# A nanobody against a Pristionchus C-type lectin

A phenylalanine projects from a helix of the target, a C-type lectin from Pristionchus, into the face that the starting nanobody covers. Other hydrophobic side chains surround it, with charged residues on nearby loops. All structures and binding outcomes described here come from computation, not measurement.

Target sequence, possibly a single domain of the protein: MQTLSLLAVLASVAAACEWGWEKYKGSCYRLQSRTNTWTIHNFECVYEGGTLASIKSEGENEFIRRLAHGRDVYIGGASFGYSWEWADHSSFYGYSNWADESESYPPRGKPCISMNSYGQWEAHCCANPPRAAVCVRRW

Starting nanobody (VHH), 116 residues: QVQLQESGGGLVQAGGSLRLSCAASGNISGIGNMGWYRQAPGKEREFVAGILGSVTAYADSVKGRFTISRDNAKNTVYLQMNSLKPEDTAVYYCAAVQSETREVYWGQGTQVTVSS

Co-folded model of the target and the binder:
């Protein structure tokens, strides 16, 4: 009769994010608090088992805003040509939260996306100023 | 689901060249975010070079000496390492991101040793 609690504990541990990562709806997120370029952050996220965060819903956007603790952070959006793409190559179609909707078309010279303290997306240079960033690992 | 196999490591004298390969196999559809990392004895693993779509990036310590390239037909990424220095001695690891699952895969690593 006492074996059920051990199996429940093992199942619970298997579903948890690793220490230092925060869970939201089946994914794990981490603030990269040291400032760096967008590109270096992406490959540091890959080292950690993820990518720079793609954002697919208002709820995910709000979770990431809170994780950033009022800092401007790079997220996984970048322009590799005429359109925005996510670093994980998932579809960019759908949810967006642009501070200035005209930036939904990538402005010249600003090929990287950051999130401001209000959770809104802004196009910026990928290197200046260097920023913190948010990584995601999907399950 | 995805296996990465590094090759091309070995022993080379300072000033020499090596070319590393990382071949992806298994469920490789949508792999486009790939990179090279290295770990020297007693040091943390560090980023070396990466390719994401058509964009490449390099660590400052290797800029101008190393070139990353990709053969999409073979799902293979190459790291051409020129003007090698003893400081480049490390195990070199390949990583790739699978776009459908967004999972990151690692190879087993290949040793590069640069003698002075």

Residues are numbered sequentially along each chain, not by an antibody scheme. Each trial makes a mutation in the nanobody and is compared with the baseline, the best design up to that point.

## L52R

L52R ranks far worse than the starting design. The CDR2 leucine rests against target W38, F80, A87 and H89, and with arginine the nanobody has no reliable modelled pose. A long, charged side chain probably suits this largely aromatic patch poorly.

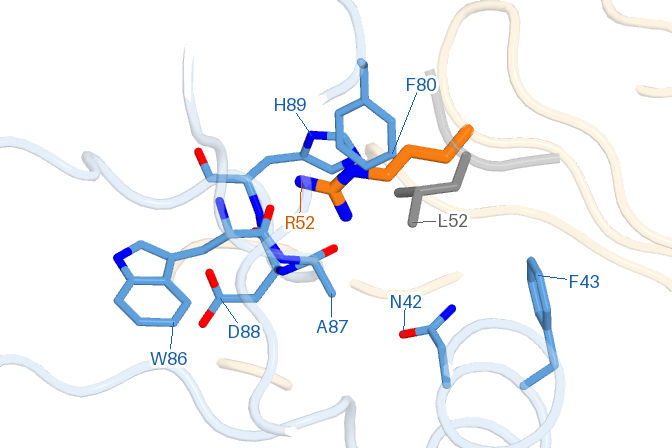
L52R laid onto the earlier pose near target F43, F80, A87 and H89, with the old side chain gray, the new one orange and target residues blue. These views use one predicted model apiece and draw its polar contacts as dashes; only those that persist from model to model count as bonds in the text.

## L52H

L52H is computed to be strongly unfavorable. The complex again cannot be placed with confidence. Histidine is shorter than arginine and usually neutral, but it is still polar, which suggests that the patch around target W38 and F80 prefers a hydrocarbon partner.

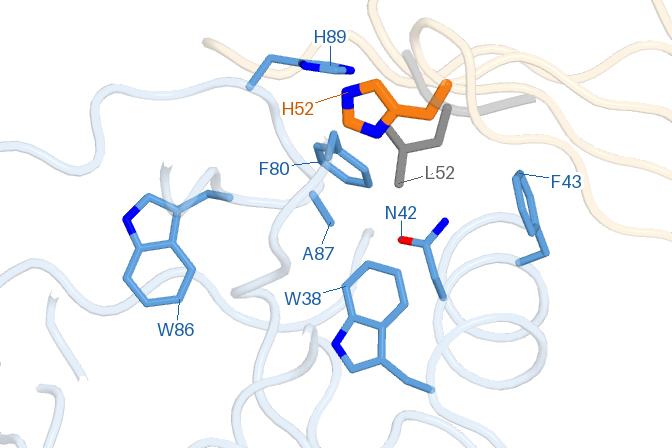
L52H overlaid on the earlier pose, with target W38, F43, F80 and H89.

## G50K

With G50K, the design ranks much worse. This CDR2 glycine only grazes target F43, and the lysine variant yields no dependable pose. Having no side chain may be what leaves room for the target's ring, whereas lysine adds both bulk and charge.

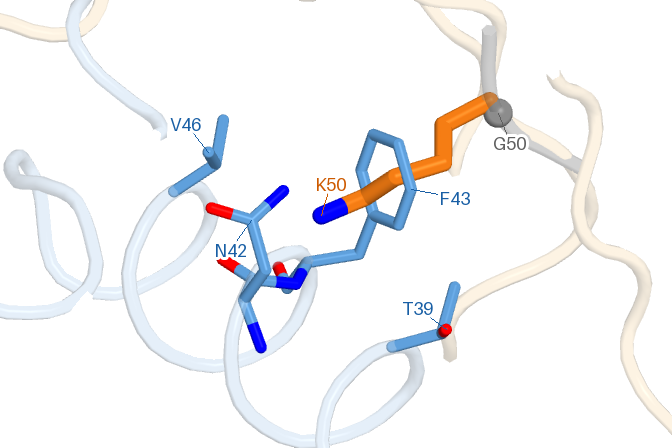
G50K overlaid on the earlier pose, beside target T39, N42, F43 and V46.

## R102E

R102E is computed to be unfavorable by a wide margin. In CDR3, R102 forms a salt bridge with target D88 while lying near the positive K56 and R138. Glutamate might complement those two, but it would trade the salt bridge for repulsion from D88. That is a possible cause only, since the variant's pose is uncertain.

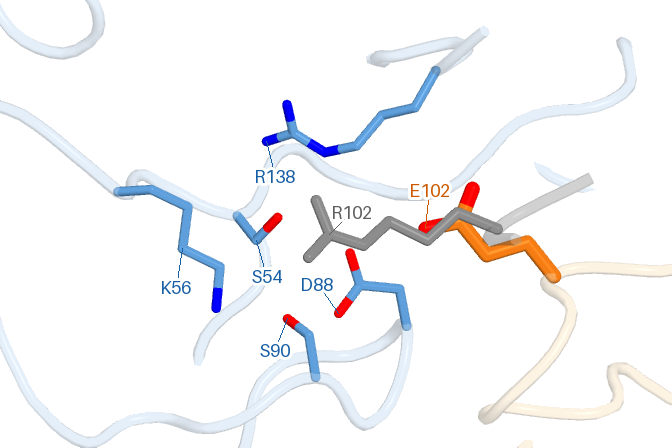
R102E with target K56, D88, S90 and R138.

## E103P

E103P ranks far better and becomes the baseline. The CDR3 glutamate has no consistent contact with the target, and proline merely brushes target W139.

The larger changes lie elsewhere. Nanobody V97 gains a backbone hydrogen bond to target H89, and nanobody E100 gains a backbone-to-backbone bond with target D88, though this brings two acids close. Nanobody R102 is no longer near target K56, while nanobody L52 and S99 stop packing against H89. The benefit seems indirect: removing the glutamate may let CDR3 settle differently.

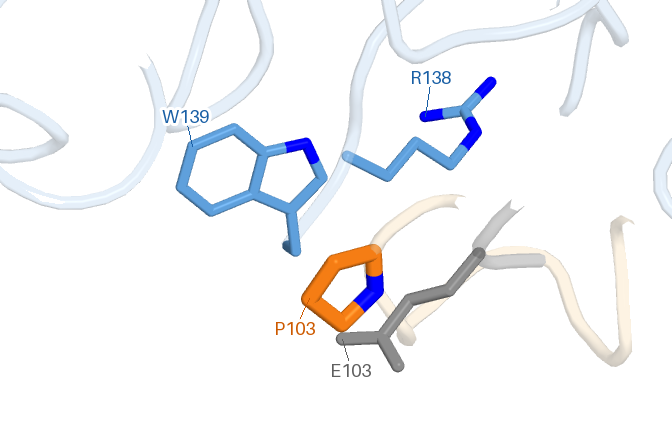
E103P beside target R138 and W139.

## L52R with P103 in place

Repeated on the new baseline, L52R again ranks far worse. Leucine here packs against target W38 and F80, whereas arginine only skims F43 and H89, and the nanobody shifts. Nanobody N33 loses its hydrogen bonds to target N42 and A87, and nanobody V97 leaves target T51. A poor match at this position appears to unsettle all three CDRs.

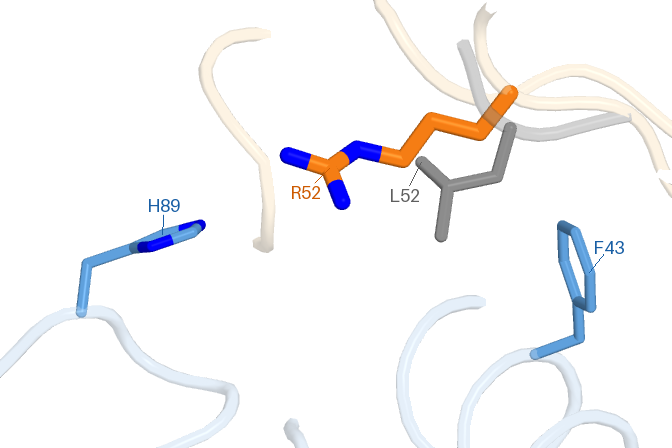
L52R near target F43 and H89, with the old nanobody laid onto the new pose.

## L52I

L52I is computed to be favorable and is carried forward with E103P. Isoleucine keeps the leucine's contacts with target W38 and F80 and adds F43 and A87. The two side chains are equal in size and both hydrophobic, so the gain probably comes from shape, with branching nearer the backbone fitting this patch more closely.

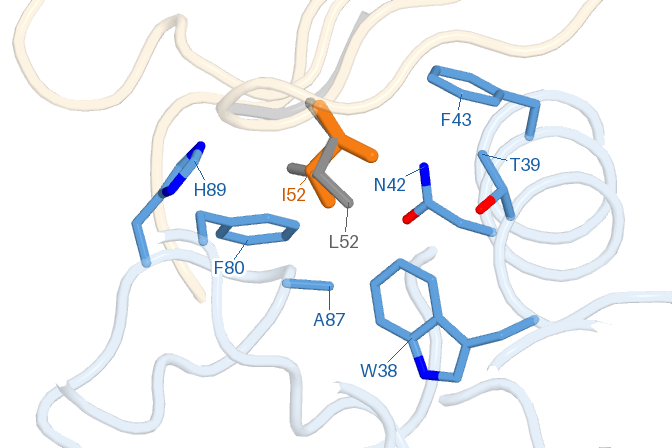
L52I among target W38, F43, F80 and A87.

## A57W

A57W ranks much worse than the baseline. The CDR2 alanine sits against T39 and I40 on the target helix, and no trustworthy pose emerges with tryptophan. Where a methyl group already reaches the target, an indole is likely too large.

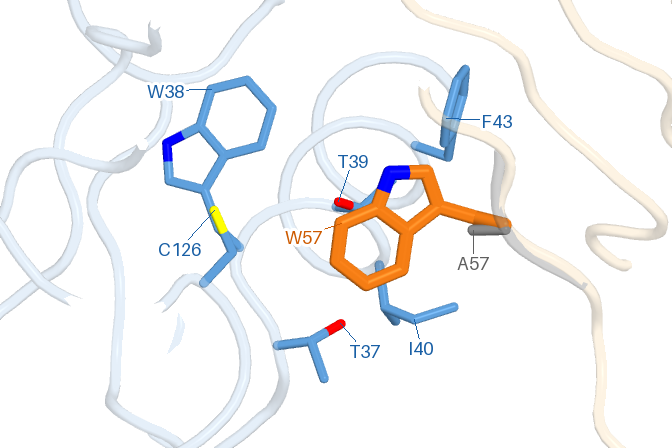
A57W overlaid on the earlier pose, near target W38, T39, I40 and F43.

## N33E

The computed effect of N33E is strongly unfavorable. In CDR1, N33 hydrogen-bonds to target N42 and to the backbone of A87. Glutamate still bonds to N42, adds a bond to H89 and packs against F43, but the A87 bond disappears.

Nanobody I52, V55 and V97 also lose their packing against target A87, T39 and T51, respectively. Unlike an amide, a carboxylate cannot donate a hydrogen bond, and its longer reach may displace the neighboring loops.

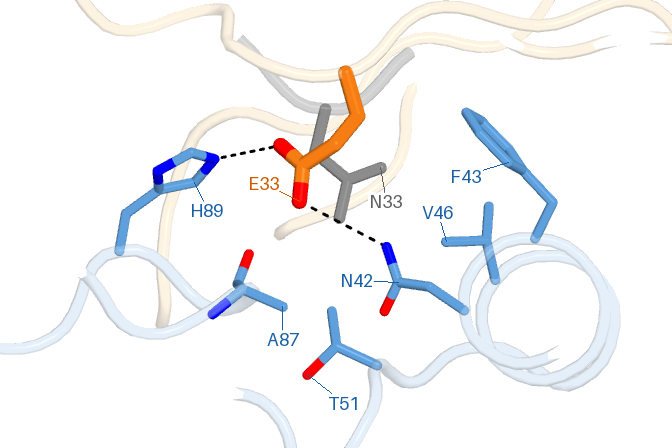
N33E with target N42, F43, A87 and H89.

## G35W

With G35W, the nanobody ranks far worse. Like nanobody G50, this CDR1 glycine lies just within reach of target F43. Tryptophan could in principle stack with that ring, but the variant has no well-defined pose, suggesting there is no room for it.

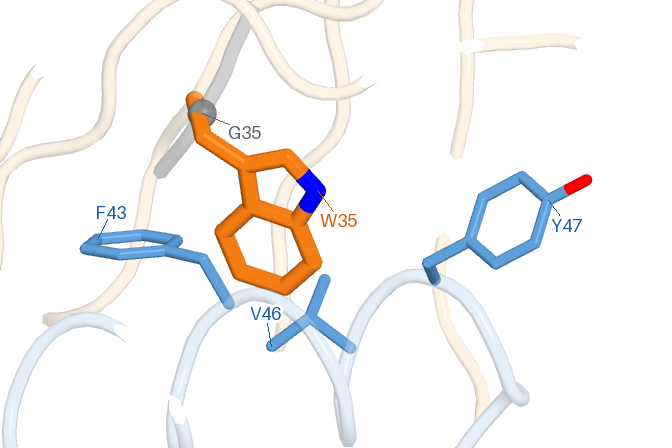
G35W overlaid on the earlier pose, facing target F43, V46 and Y47.

## G32Q

G32Q ranks about level with the baseline and is not kept. The CDR1 glycine makes only slight contact with target H89, while glutamine packs against it and forms a backbone hydrogen bond. Nanobody E100 meanwhile loses its backbone bond with target D88, so the gains and loss may cancel.

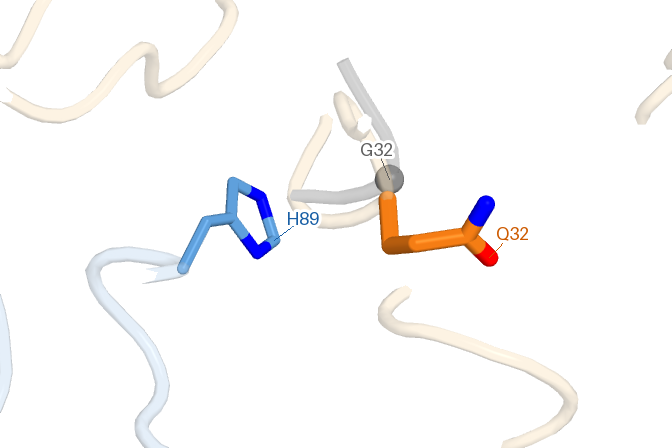
G32Q next to target H89.

## G35R

G35R is computed to be highly unfavorable. Replacing the glycine beside target F43 again leaves the pose unresolved. Arginine and tryptophan differ in chemistry but are both large, which points to crowding. Small replacements remain untested.

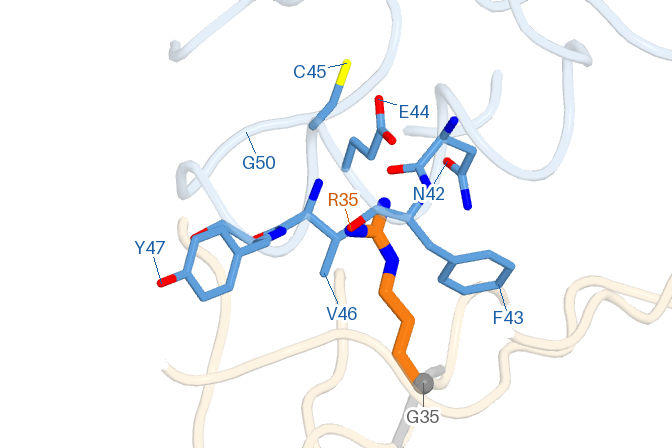
G35R overlaid on the earlier pose, near target N42, F43, V46 and Y47.

## V104I

V104I leaves the ranking essentially unchanged, so valine stays. In CDR3, valine packs against target V46, G49 and G50. Isoleucine keeps V46 and G49 but not G50, and nanobody W106 loses contact with target Y47. The extra carbon appears to be tolerated without adding useful packing.

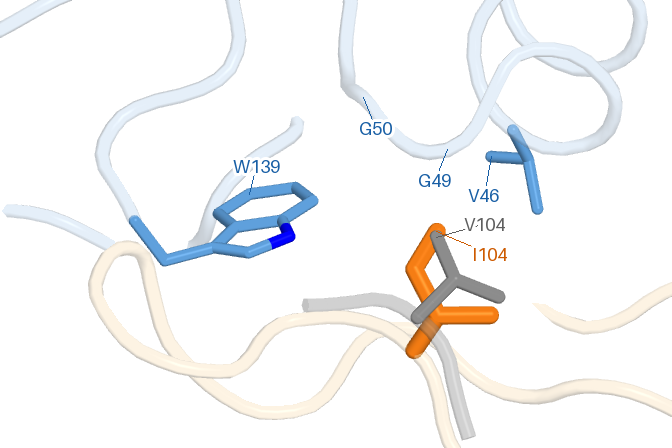
V104I with target V46, G49, G50 and W139.

## P103Y

P103Y is computed to be roughly neutral, and proline is retained. In this baseline, proline just touches target G49, whereas tyrosine packs against W139. Nanobody N33 and S99 gain packing against target H89, with N33 also making a backbone hydrogen bond to it. The backbone bonds from nanobody V97 to H89 and E100 to D88 vanish, as does the close approach of the two acids.

Since tyrosine does about as well without those bonds, the earlier gain may owe more to losing glutamate than to proline's rigidity.

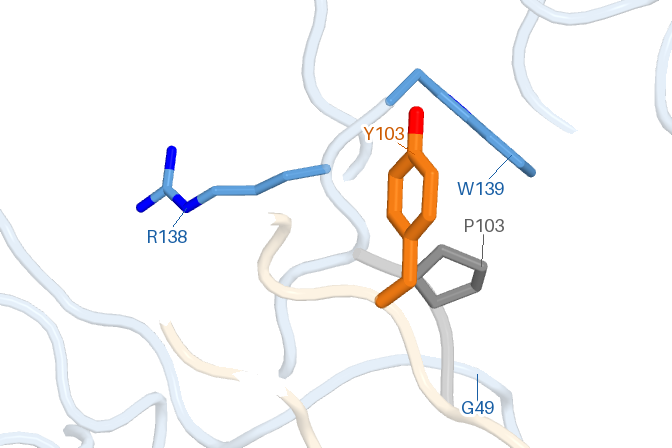
P103Y near target G49, R138 and W139.

## V55F

V55F ranks far better and joins the baseline. The CDR2 valine contacts target T39 and F80. Phenylalanine gives up T39, keeps F80 and extends to W38, A78, P111, C112 and C126. Its ring plausibly covers a hydrophobic surface that valine is too short to reach.

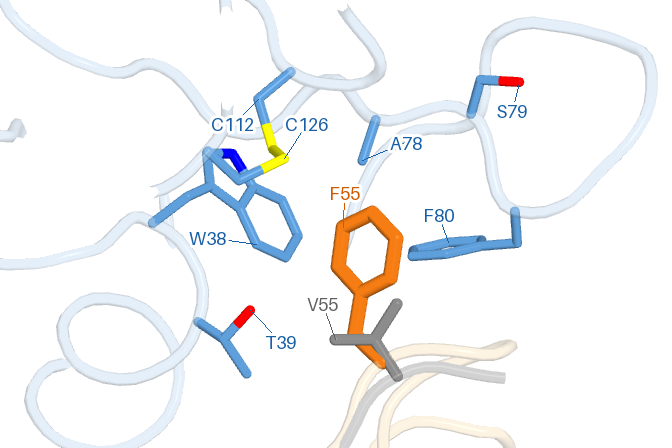
V55F among target W38, A78, F80, C112 and C126.

## L52I+V55F+E103P

The best design overall combines L52I+V55F+E103P. It ranks far better than the start, and its interface is predicted with confidence.

Final sequence: QVQLQESGGGLVQAGGSLRLSCAASGNISGIGNMGWYRQAPGKEREFVAGIIGSFTAYADSVKGRFTISRDNAKNTVYLQMNSLKPEDTAVYYCAAVQSETRPVYWGQGTQVTVSS

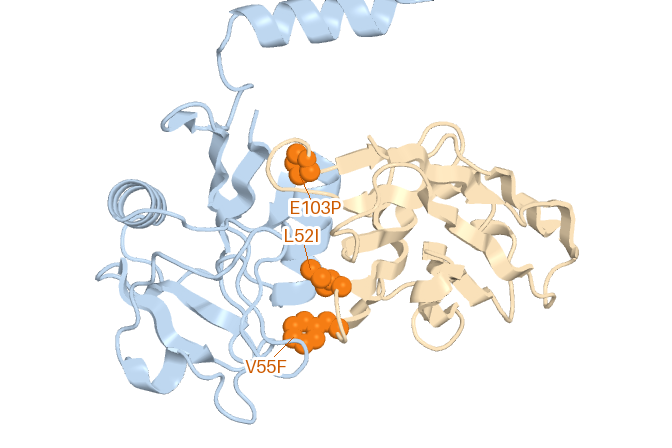
The final complex, with the target pale blue, the nanobody pale orange and the L52I, V55F and E103P side chains as orange spheres.

## What the target wants from a binder

The predictions favor hydrophobic CDR2 side chains against target W38 and F80: isoleucine at nanobody position 52 and phenylalanine at 55. Arginine and histidine at 52 are disfavored.

Along the target helix, they favor keeping nanobody G35, G50 and A57 small, as every bulky replacement tried ranks far worse. Nanobody framework residues Y37, R45, F47 and W106, never varied here, together cover target I40, F43, V46 and Y47.

Polar contacts complete the modelled interface. Nanobody N33 bonds to target N42 and A87, the backbones of nanobody G30, G32 and V97 bond to target H89, and nanobody E100 pairs with target R138. The predictions favor avoiding glutamate at nanobody positions 33, 102 and 103. They allow more freedom elsewhere: glycine or glutamine at 32, proline or tyrosine at 103, and valine or isoleucine at 104.